Scientist: The site on ribosomal protein bL21 from Desulfovibrionales mixes greasy strand residues with charged side chains and exposed loop backbone. How does a binder cover the grease without stranding polar groups away from water?

The target is: MRYAIVESGGKQYRMEEGLSLKVDRIQAEPGTDVILDKVLMVGGENEAKAGQPYLPEASVACEVLEHGRDKKIIVFRFLRRKDSRKKQGHRQEFTRVKVKSIQA

The starting 81-residue minibinder is: GEEEEESSEGQYARLREIAQDLAKIFERELPNSPEAQREIQEFLREAREFLRESGGYIDEEKSQRFWEIVRRGLRPLWRLR

Predicted complex (target, then binder):
């Protein structure tokens, strides 16, 4: 099955047509398409090729399905009560996309 | 789309496929020199070792480590013109 390795938000993702996956937040509305053009590599049973660093003619079309945030875990510290309302604010926003097509 | 369950066996197979495809690219694109052959063998060794140590279980942290190996392996290709 053909796949693409796509860079988005500084991270790499393996994408195949028809799959859905979470990526770091993309600025786009749910229900719209986005084109990811930072394709590092395309591979599969028939052909494998890599860019320098990106394949200039390759792209992946995705549909934006939804946005969200990872669950936040609040840790209560009984031994340190100064600023007990201090939260550990580390939240990673994500976008769930569906891979519609890979052009290479 | 459906959310597909990502079994650790399935993730392992996908990562192995990527490593195999990179090896094919290396053999085709890199020069036939001792330096290039050393880089190819080092990549293959690192990828095999990673997959063995993972035991078929790949979480997000291990996936990031794999991408570091891939990025390091891609650098010789990026120097070609």
């Amino acid at each position: 099955m053909r796949y693409a390795i796509v860079e988005s938000g500084g991270k790499q993702y393996r994408m195949e047509e028809g799959l859905s996956l979470k990526v770091d937040r993309i600025q786009a509305e749910p229900g719209t398409d986005v084109i990811l053009d930072k394709v590092l590599m395309v591979g599969g049973e028939n052909e494998a090729k890599a860019g320098q660093p990106y394949l200039p003619e390759a792209s992946v079309a995705c549909e934006v399905l939804e946005h969200g945030r990872d669950k936040k875990i609040i840790v209560f510290r009984f031994l340190r009560r100064k600023d007990s309302r201090k939260k550990q604010g580390h939240r990673q926003e994500f976008t769930r996309v569906k891979v519609k097509s890979i052009q290479a | 789309g459906e959310e597909e369950e990502e079994s650790s066996e399935g993730q392992y197979a996908r990562l192995r496929e990527i490593a195999q495809d990179l090896a094919k690219i290396f053999e085709r694109e890199l020069p036939n020199s001792p330096e290039a052959q050393r880089e190819i063998q080092e990549f293959l060794r690192e990828a095999r070792e990673f997959l063995r140590e993972s035991g078929g279980y790949i979480d997000e942290e291990k996936s990031q480590r794999f991408w570091e190996i891939v990025r390091r392996g891609l650098r010789p290709l990026w120097r070609l013109r």

Colleague: The structures and outcomes here are computed rather than measured, so read every binding effect as a prediction. Binder helix 1 lies across target Y3, I5 and M41 and reaches the loop around target A48. Helix 3 meets target I5, Q12 and the loop around Q52.

Scientist: Binder E4, in the N-terminal loop, has no steady target contact. If E4D goes in, is the complex more or less stable?

Colleague: About equally stable, by prediction. The shorter acid finds no partner either, and the starting design remains the current lead.

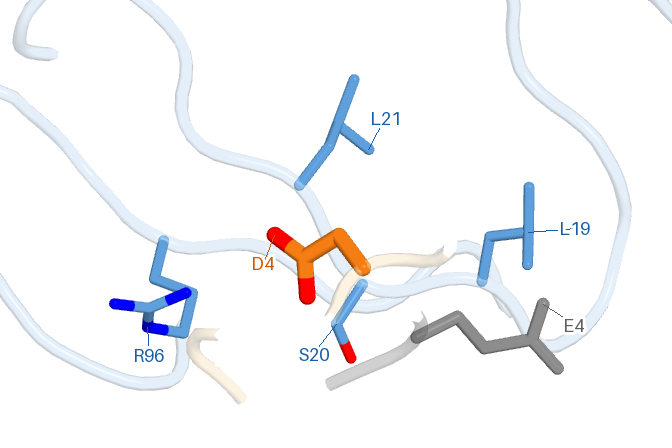
E4D near target L19, S20, L21 and R96, with the old side chain gray, the new one orange and target residues blue. In every panel, a dashed line is a polar contact in that particular model; some don't hold up in repeat predictions, and the text doesn't count them.

Scientist: Loop residue E2 grazes target S20. D21, in helix 1, packs against target Y3 and A48 and hydrogen-bonds to Y3 and the G44 backbone. Tell me if E2V with D21A compromises binding.

Colleague: Yes, predicted binding is severely compromised, and no reliable pose emerges. Alanine cannot make aspartate's hydrogen bonds, a plausible cause, though the edits aren't separated.

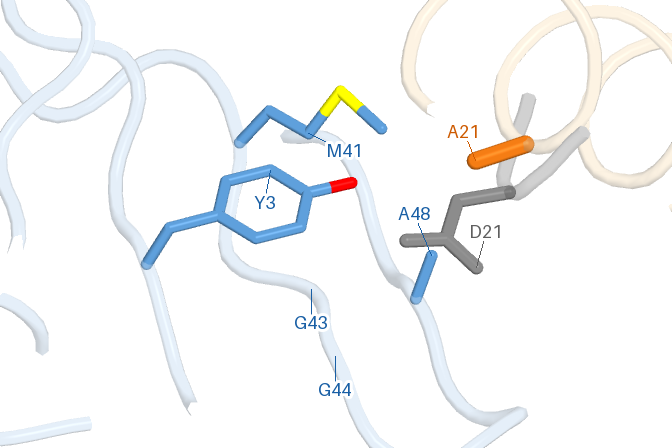
D21A beside target Y3, M41, G44 and A48.

Scientist: In helix 3, E60 brushes target K11, and W67 rests on target I5 and Q12. Do E60S and W67F weaken the interaction?

Colleague: No, the modelled interaction tightens, making this the current lead. S60 has no steady contact, while F67 keeps tryptophan's partners and adds target Y13 and R14. Binder I25 gains target M41, though binder R71 loses its hydrogen bond to target Q12. The smaller ring may fit the strands better, but either edit could contribute.

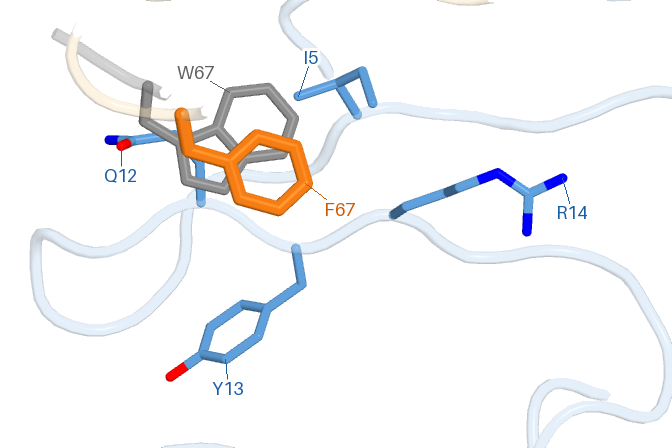
W67F against target I5, Q12, Y13 and R14.

Scientist: I25, in helix 1, now touches target M41, A48, K49 and A50. With I25L, is the complex more or less stable?

Colleague: About equally stable in the prediction, so I25 stays. Leucine keeps only target A48 and K49, suggesting some latitude for a hydrophobic side chain of this size.

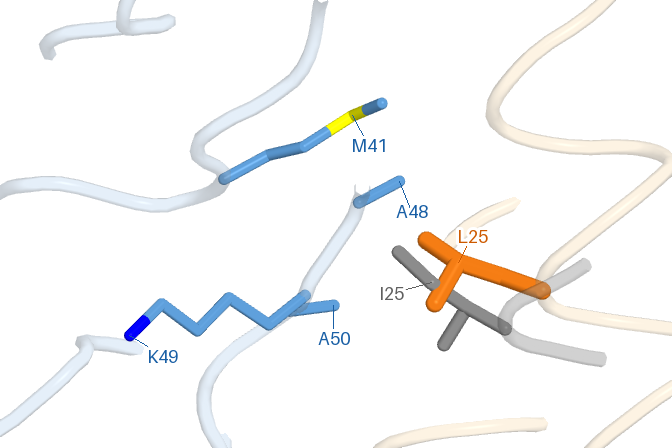
I25L beside target M41, A48, K49 and A50.

Scientist: Tell me if E3L, E17R and I25K compromise binding. Loop residue E3 lies against target S20, E17 in helix 1 against target Y3, and I25 on that same patch.

Colleague: Yes, binding is predicted to suffer. L3 only grazes target G18 and S20, and R17 target Y3. K25 hydrogen-bonds to the target's A48 backbone but loses M41. Binder I18 also loses target M41, and binder D21 and R28 lose target A48. A charge may suit this patch poorly, though the blame could be shared.

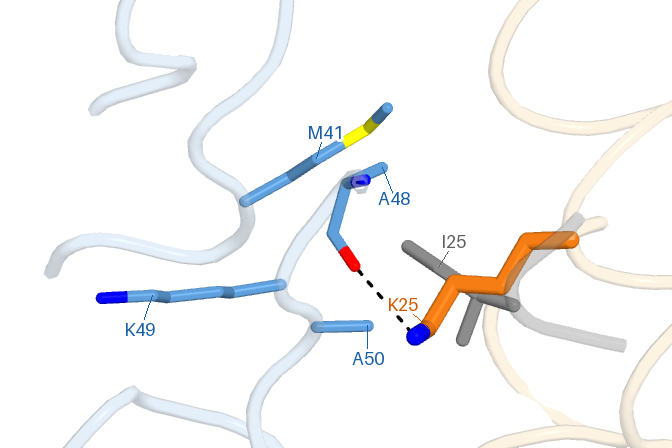
I25K beside target M41, A48, K49 and A50.

Scientist: Binder D21 holds target Y3, G44 and A48, its neighbour L22 touches target M41, and terminal R81 has no steady partner. Do D21N, L22F and R81L weaken the interaction?

Colleague: Yes, the predicted interaction is far weaker, with no dependable pose to read contacts from. Asparagine alters the hydrogen-bonding pattern and phenylalanine may crowd the methionine, but both explanations are conjecture.

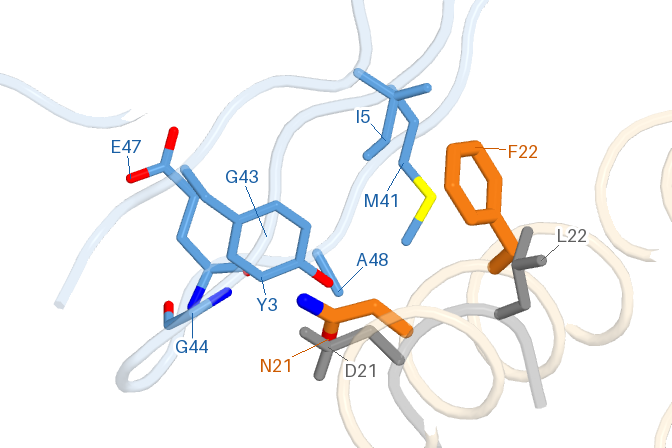
D21N and L22F, laid onto the earlier design's pose, near target Y3, M41, G44 and A48.

Scientist: Binder E3 touches target S20, while E4 and helix 3's S63 have no lasting contact. With E3Q, E4D and S63I, is the complex more or less stable?

Colleague: More stable, as computed, and all three enter the current lead. None of the new residues steadily touches the target, so contacts don't explain the gain. E4D alone makes little difference in the starting design, which hints at the other two.

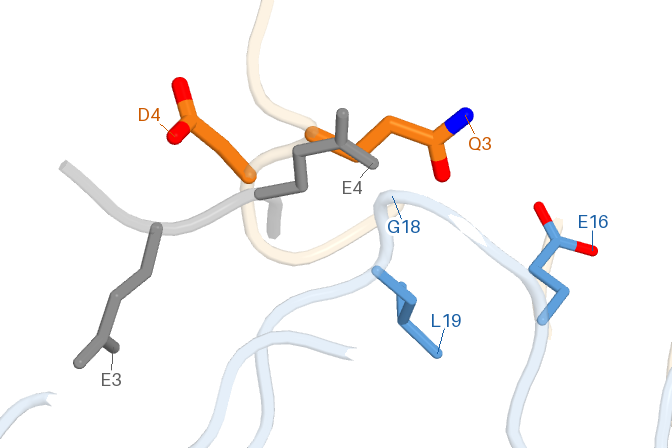
E3Q and E4D, with the old binder laid onto the new pose, near target E16, G18 and L19.

Scientist: P76, in helix 3, makes no steady target contact. Tell me if P76A compromises binding.

Colleague: It doesn't; it greatly strengthens predicted binding and gives us a new current lead. A76 has no steady contact either, but its neighbours shift. Binder L74 gains target L40, R81 hydrogen-bonds to the target's A50 backbone, and a backbone bond to target Q52 passes from binder L77 to W78. Binder F67 loses target R14. Proline lacks the amide hydrogen a helix uses, so alanine probably lets this helix end settle better.

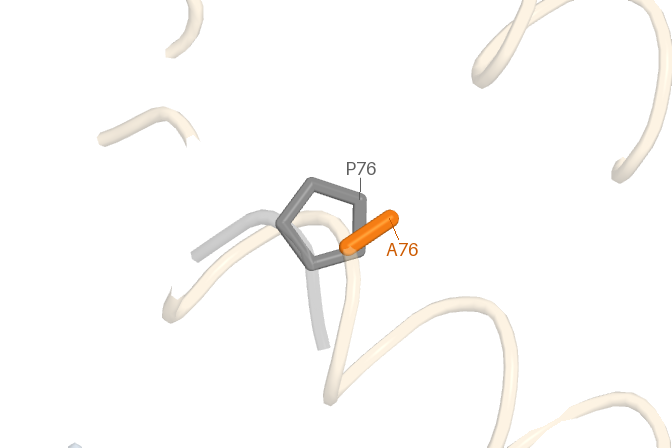
P76A, with no target residue close enough to draw.

Scientist: E9 and A23 in helix 1 and S60 in helix 3 all lack steady partners. Do E9A, A23G and S60E weaken the interaction?

Colleague: No, the modelled interaction is essentially unaffected, and the edits aren't kept. None gains a contact. Restoring E60 without evident cost hints that W67F matters more in their earlier pairing.

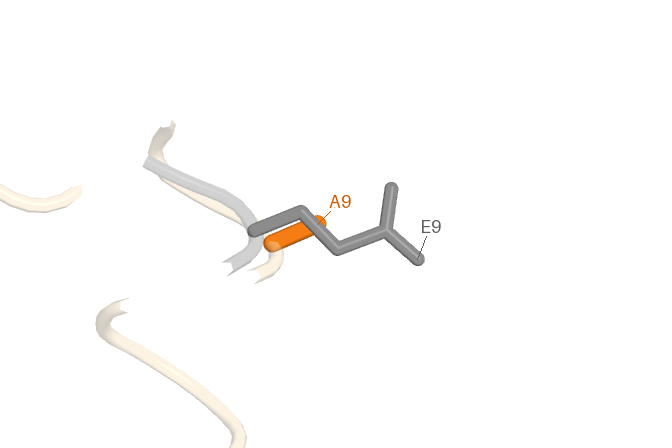
E9A, with no target residue near enough to show.

Scientist: Binder E2 now has no steady contact, E5 brushes target S20, and R28 in helix 1 hydrogen-bonds to the target's A48 backbone. With E2R, E5V and R28F, is the complex more or less stable?

Colleague: About equally stable, by prediction, so the current lead stands. R2 forms a salt bridge with target E16 and a backbone bond with target G18, while V5 and F28 hold nothing. Gains and losses may cancel, or all be small.

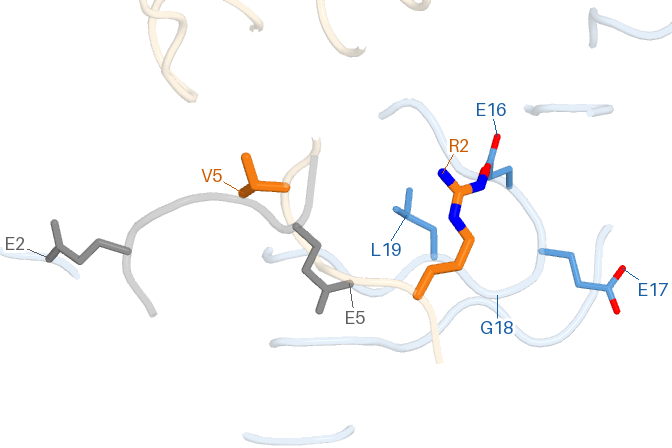
E2R and E5V, with the old binder laid onto the new pose, near target E16, E17, G18 and L19.

Scientist: Tell me if E2D, R28W and R81Y compromise binding. Binder E2 and R28 start as before, and R81 hydrogen-bonds to target Q52 and the A50 backbone.

Colleague: Yes, computed binding is compromised. W28 rests on target A48 and Y81 on target Q52, without the arginines' hydrogen bonds. Binder L74 loses target L40, and W78 its backbone bond to target Q52. New N-terminal contacts, including a salt bridge from D2 to target R96, apparently cannot make up for these losses.

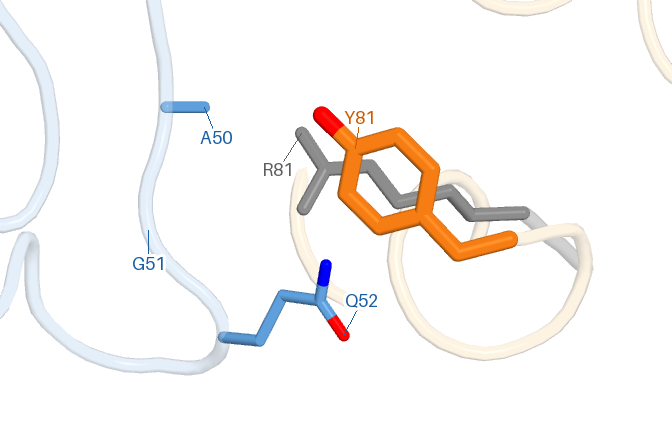
R81Y beside target A50, G51 and Q52.

Scientist: I18, in helix 1, nestles among target Y3, I5, R14 and M41. Does I18H weaken the interaction?

Colleague: Yes, it sharply weakens the predicted interaction. H18 still touches target Y3, I5 and M41, but binder F67 loses target I5, and binder R71 loses target Q12, which it holds again in the current lead. A flat, polar ring probably fits this greasy patch badly and disturbs helix 3 too.

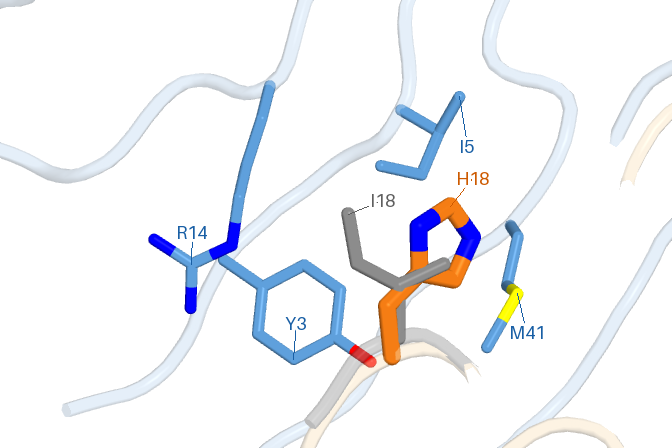
I18H among target Y3, I5, R14 and M41.

Scientist: Loop residue E5 only skims target S20. If E5D goes in, is the complex more or less stable?

Colleague: About equally stable in the model, so E5 stays. D5 has no lasting contact, and that glancing touch probably contributes little.

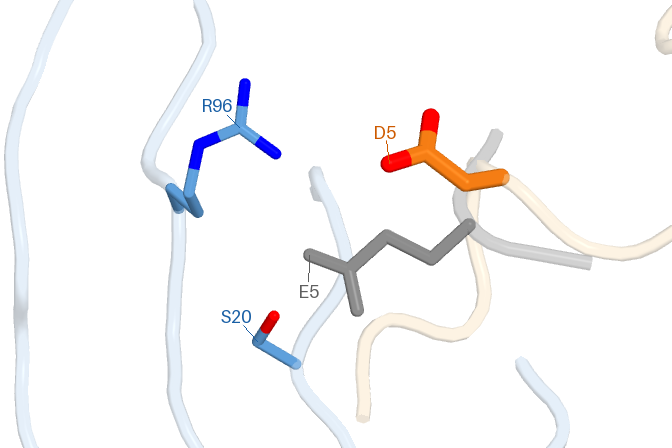
E5D near target S20 and R96.

Scientist: W78, in helix 3, lies on target Q52 and P53, hydrogen-bonds to the target's G51 backbone, and bonds to Q52 through its own backbone. Binder E2 is unpartnered. Tell me if E2A with W78R compromises binding.

Colleague: No, predicted binding is intact, though the current lead is unchanged. A2 grazes target L19. R78 loses the bond to target G51 but keeps the rest, so its long side chain may stand in for the ring.

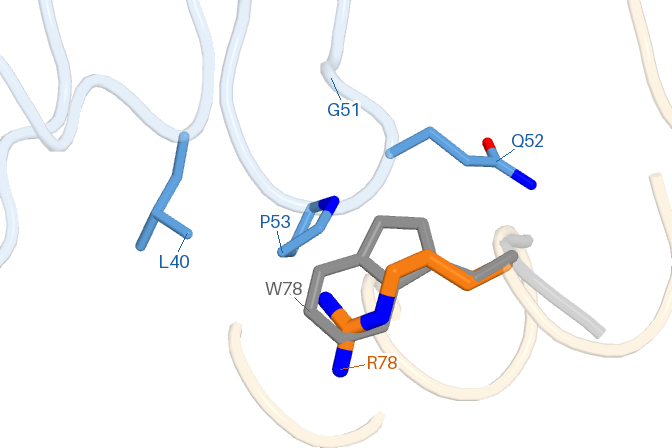
W78R beside target L40, G51, Q52 and P53.

Scientist: In helix 1, binder R14 leans on the target's own R14, like charge against like. D21 holds target Y3, G44 and A48, and R28 the target's A48 backbone. Do R14Y, D21E and R28K weaken the interaction?

Colleague: Yes, by a large predicted margin. Yet Y14 touches target R14 without the repulsion, E21 keeps aspartate's hydrogen bonds and adds packing, and K28 forms a salt bridge with target E47. The contacts don't explain the loss. Glutamate's extra length may strain the fit, but that edit isn't isolated.

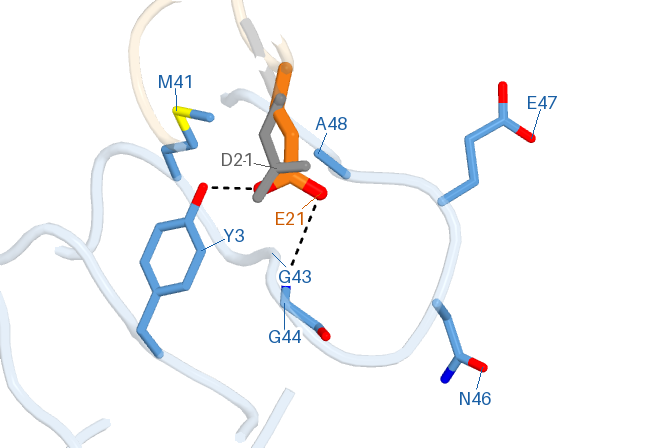
D21E beside target Y3, G43, G44 and A48.

Scientist: Binder I25 spans target M41 and A48 through A50, and W78 covers target G51 through P53. With I25V and W78R, is the complex more or less stable?

Colleague: Less stable, as modelled. V25 reaches only target A48 and K49, R78 merely rests on target Q52, and binder R81 trades its hydrogen bond to that glutamine for packing. Valine may be too small, but leucine loses the same contacts harmlessly, so the cost could come from loosening both positions together.

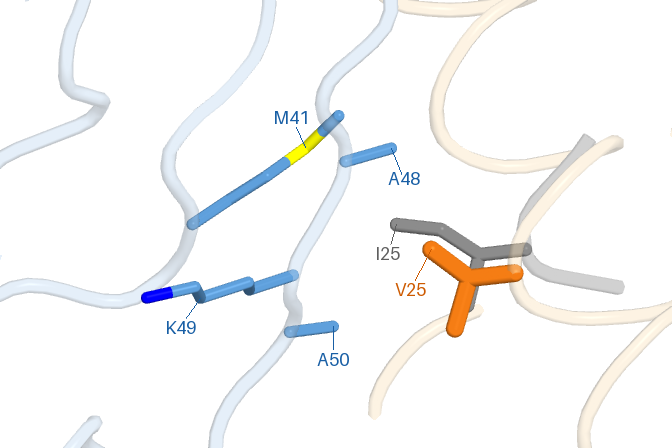
I25V beside target M41, A48, K49 and A50.

Scientist: Binder R28 bonds to the target's A48 backbone, K62 in helix 3 has no steady partner, and W78 sits as before. Do R28S, K62V and W78R weaken the interaction?

Colleague: No, the computed interaction is essentially unaffected, and the current lead stands. S28 and V62 make no lasting contact, while R78 lies on target Q52 and P53. The hydrogen bonds from binder positions 28 and 78 seem dispensable here.

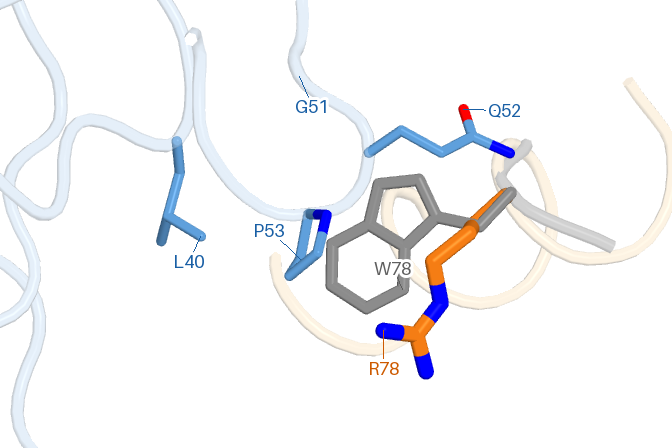
W78R near target L40, G51, Q52 and P53.

Scientist: Which design comes out best overall?

Colleague: The one carrying E3Q, E4D, E60S, S63I, W67F and P76A. It is predicted to bind far better than the start, with a confidently modelled interface.

Its sequence is: GEQDEESSEGQYARLREIAQDLAKIFERELPNSPEAQREIQEFLREAREFLRESGGYIDSEKIQRFFEIVRRGLRALWRLR

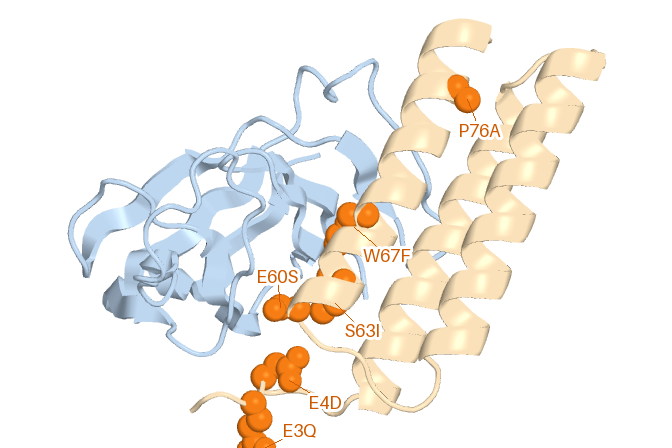
The final complex, with the target pale blue, the binder pale orange and side chains that differ from the start as orange spheres.

Scientist: So what does this target want from a binder?

Colleague: The predictions favor an aliphatic face on helix 1: I18 over target Y3, I5 and M41, L22 on that methionine, and isoleucine or leucine at 25. Beside them they favor D21, hydrogen-bonded to target Y3 and the G44 backbone. Every design replacing that aspartate fares far worse, though always with other edits present.

On helix 3, they favor F67 against the target's strands and alanine at 76, with L74 reaching target L40. Position 78 takes tryptophan or, while I25 remains, arginine over target Q52 and P53. Binder R71 and R81 supply hydrogen bonds, whereas position 28 is fairly tolerant and extra N-terminal salt bridges bring no evident gain.

The clearest things to avoid are histidine at binder position 18 and proline at 76. With less certainty, the predictions also argue against lysine or valine at 25, phenylalanine at 22, and swapping both R28 and R81 for aromatic rings.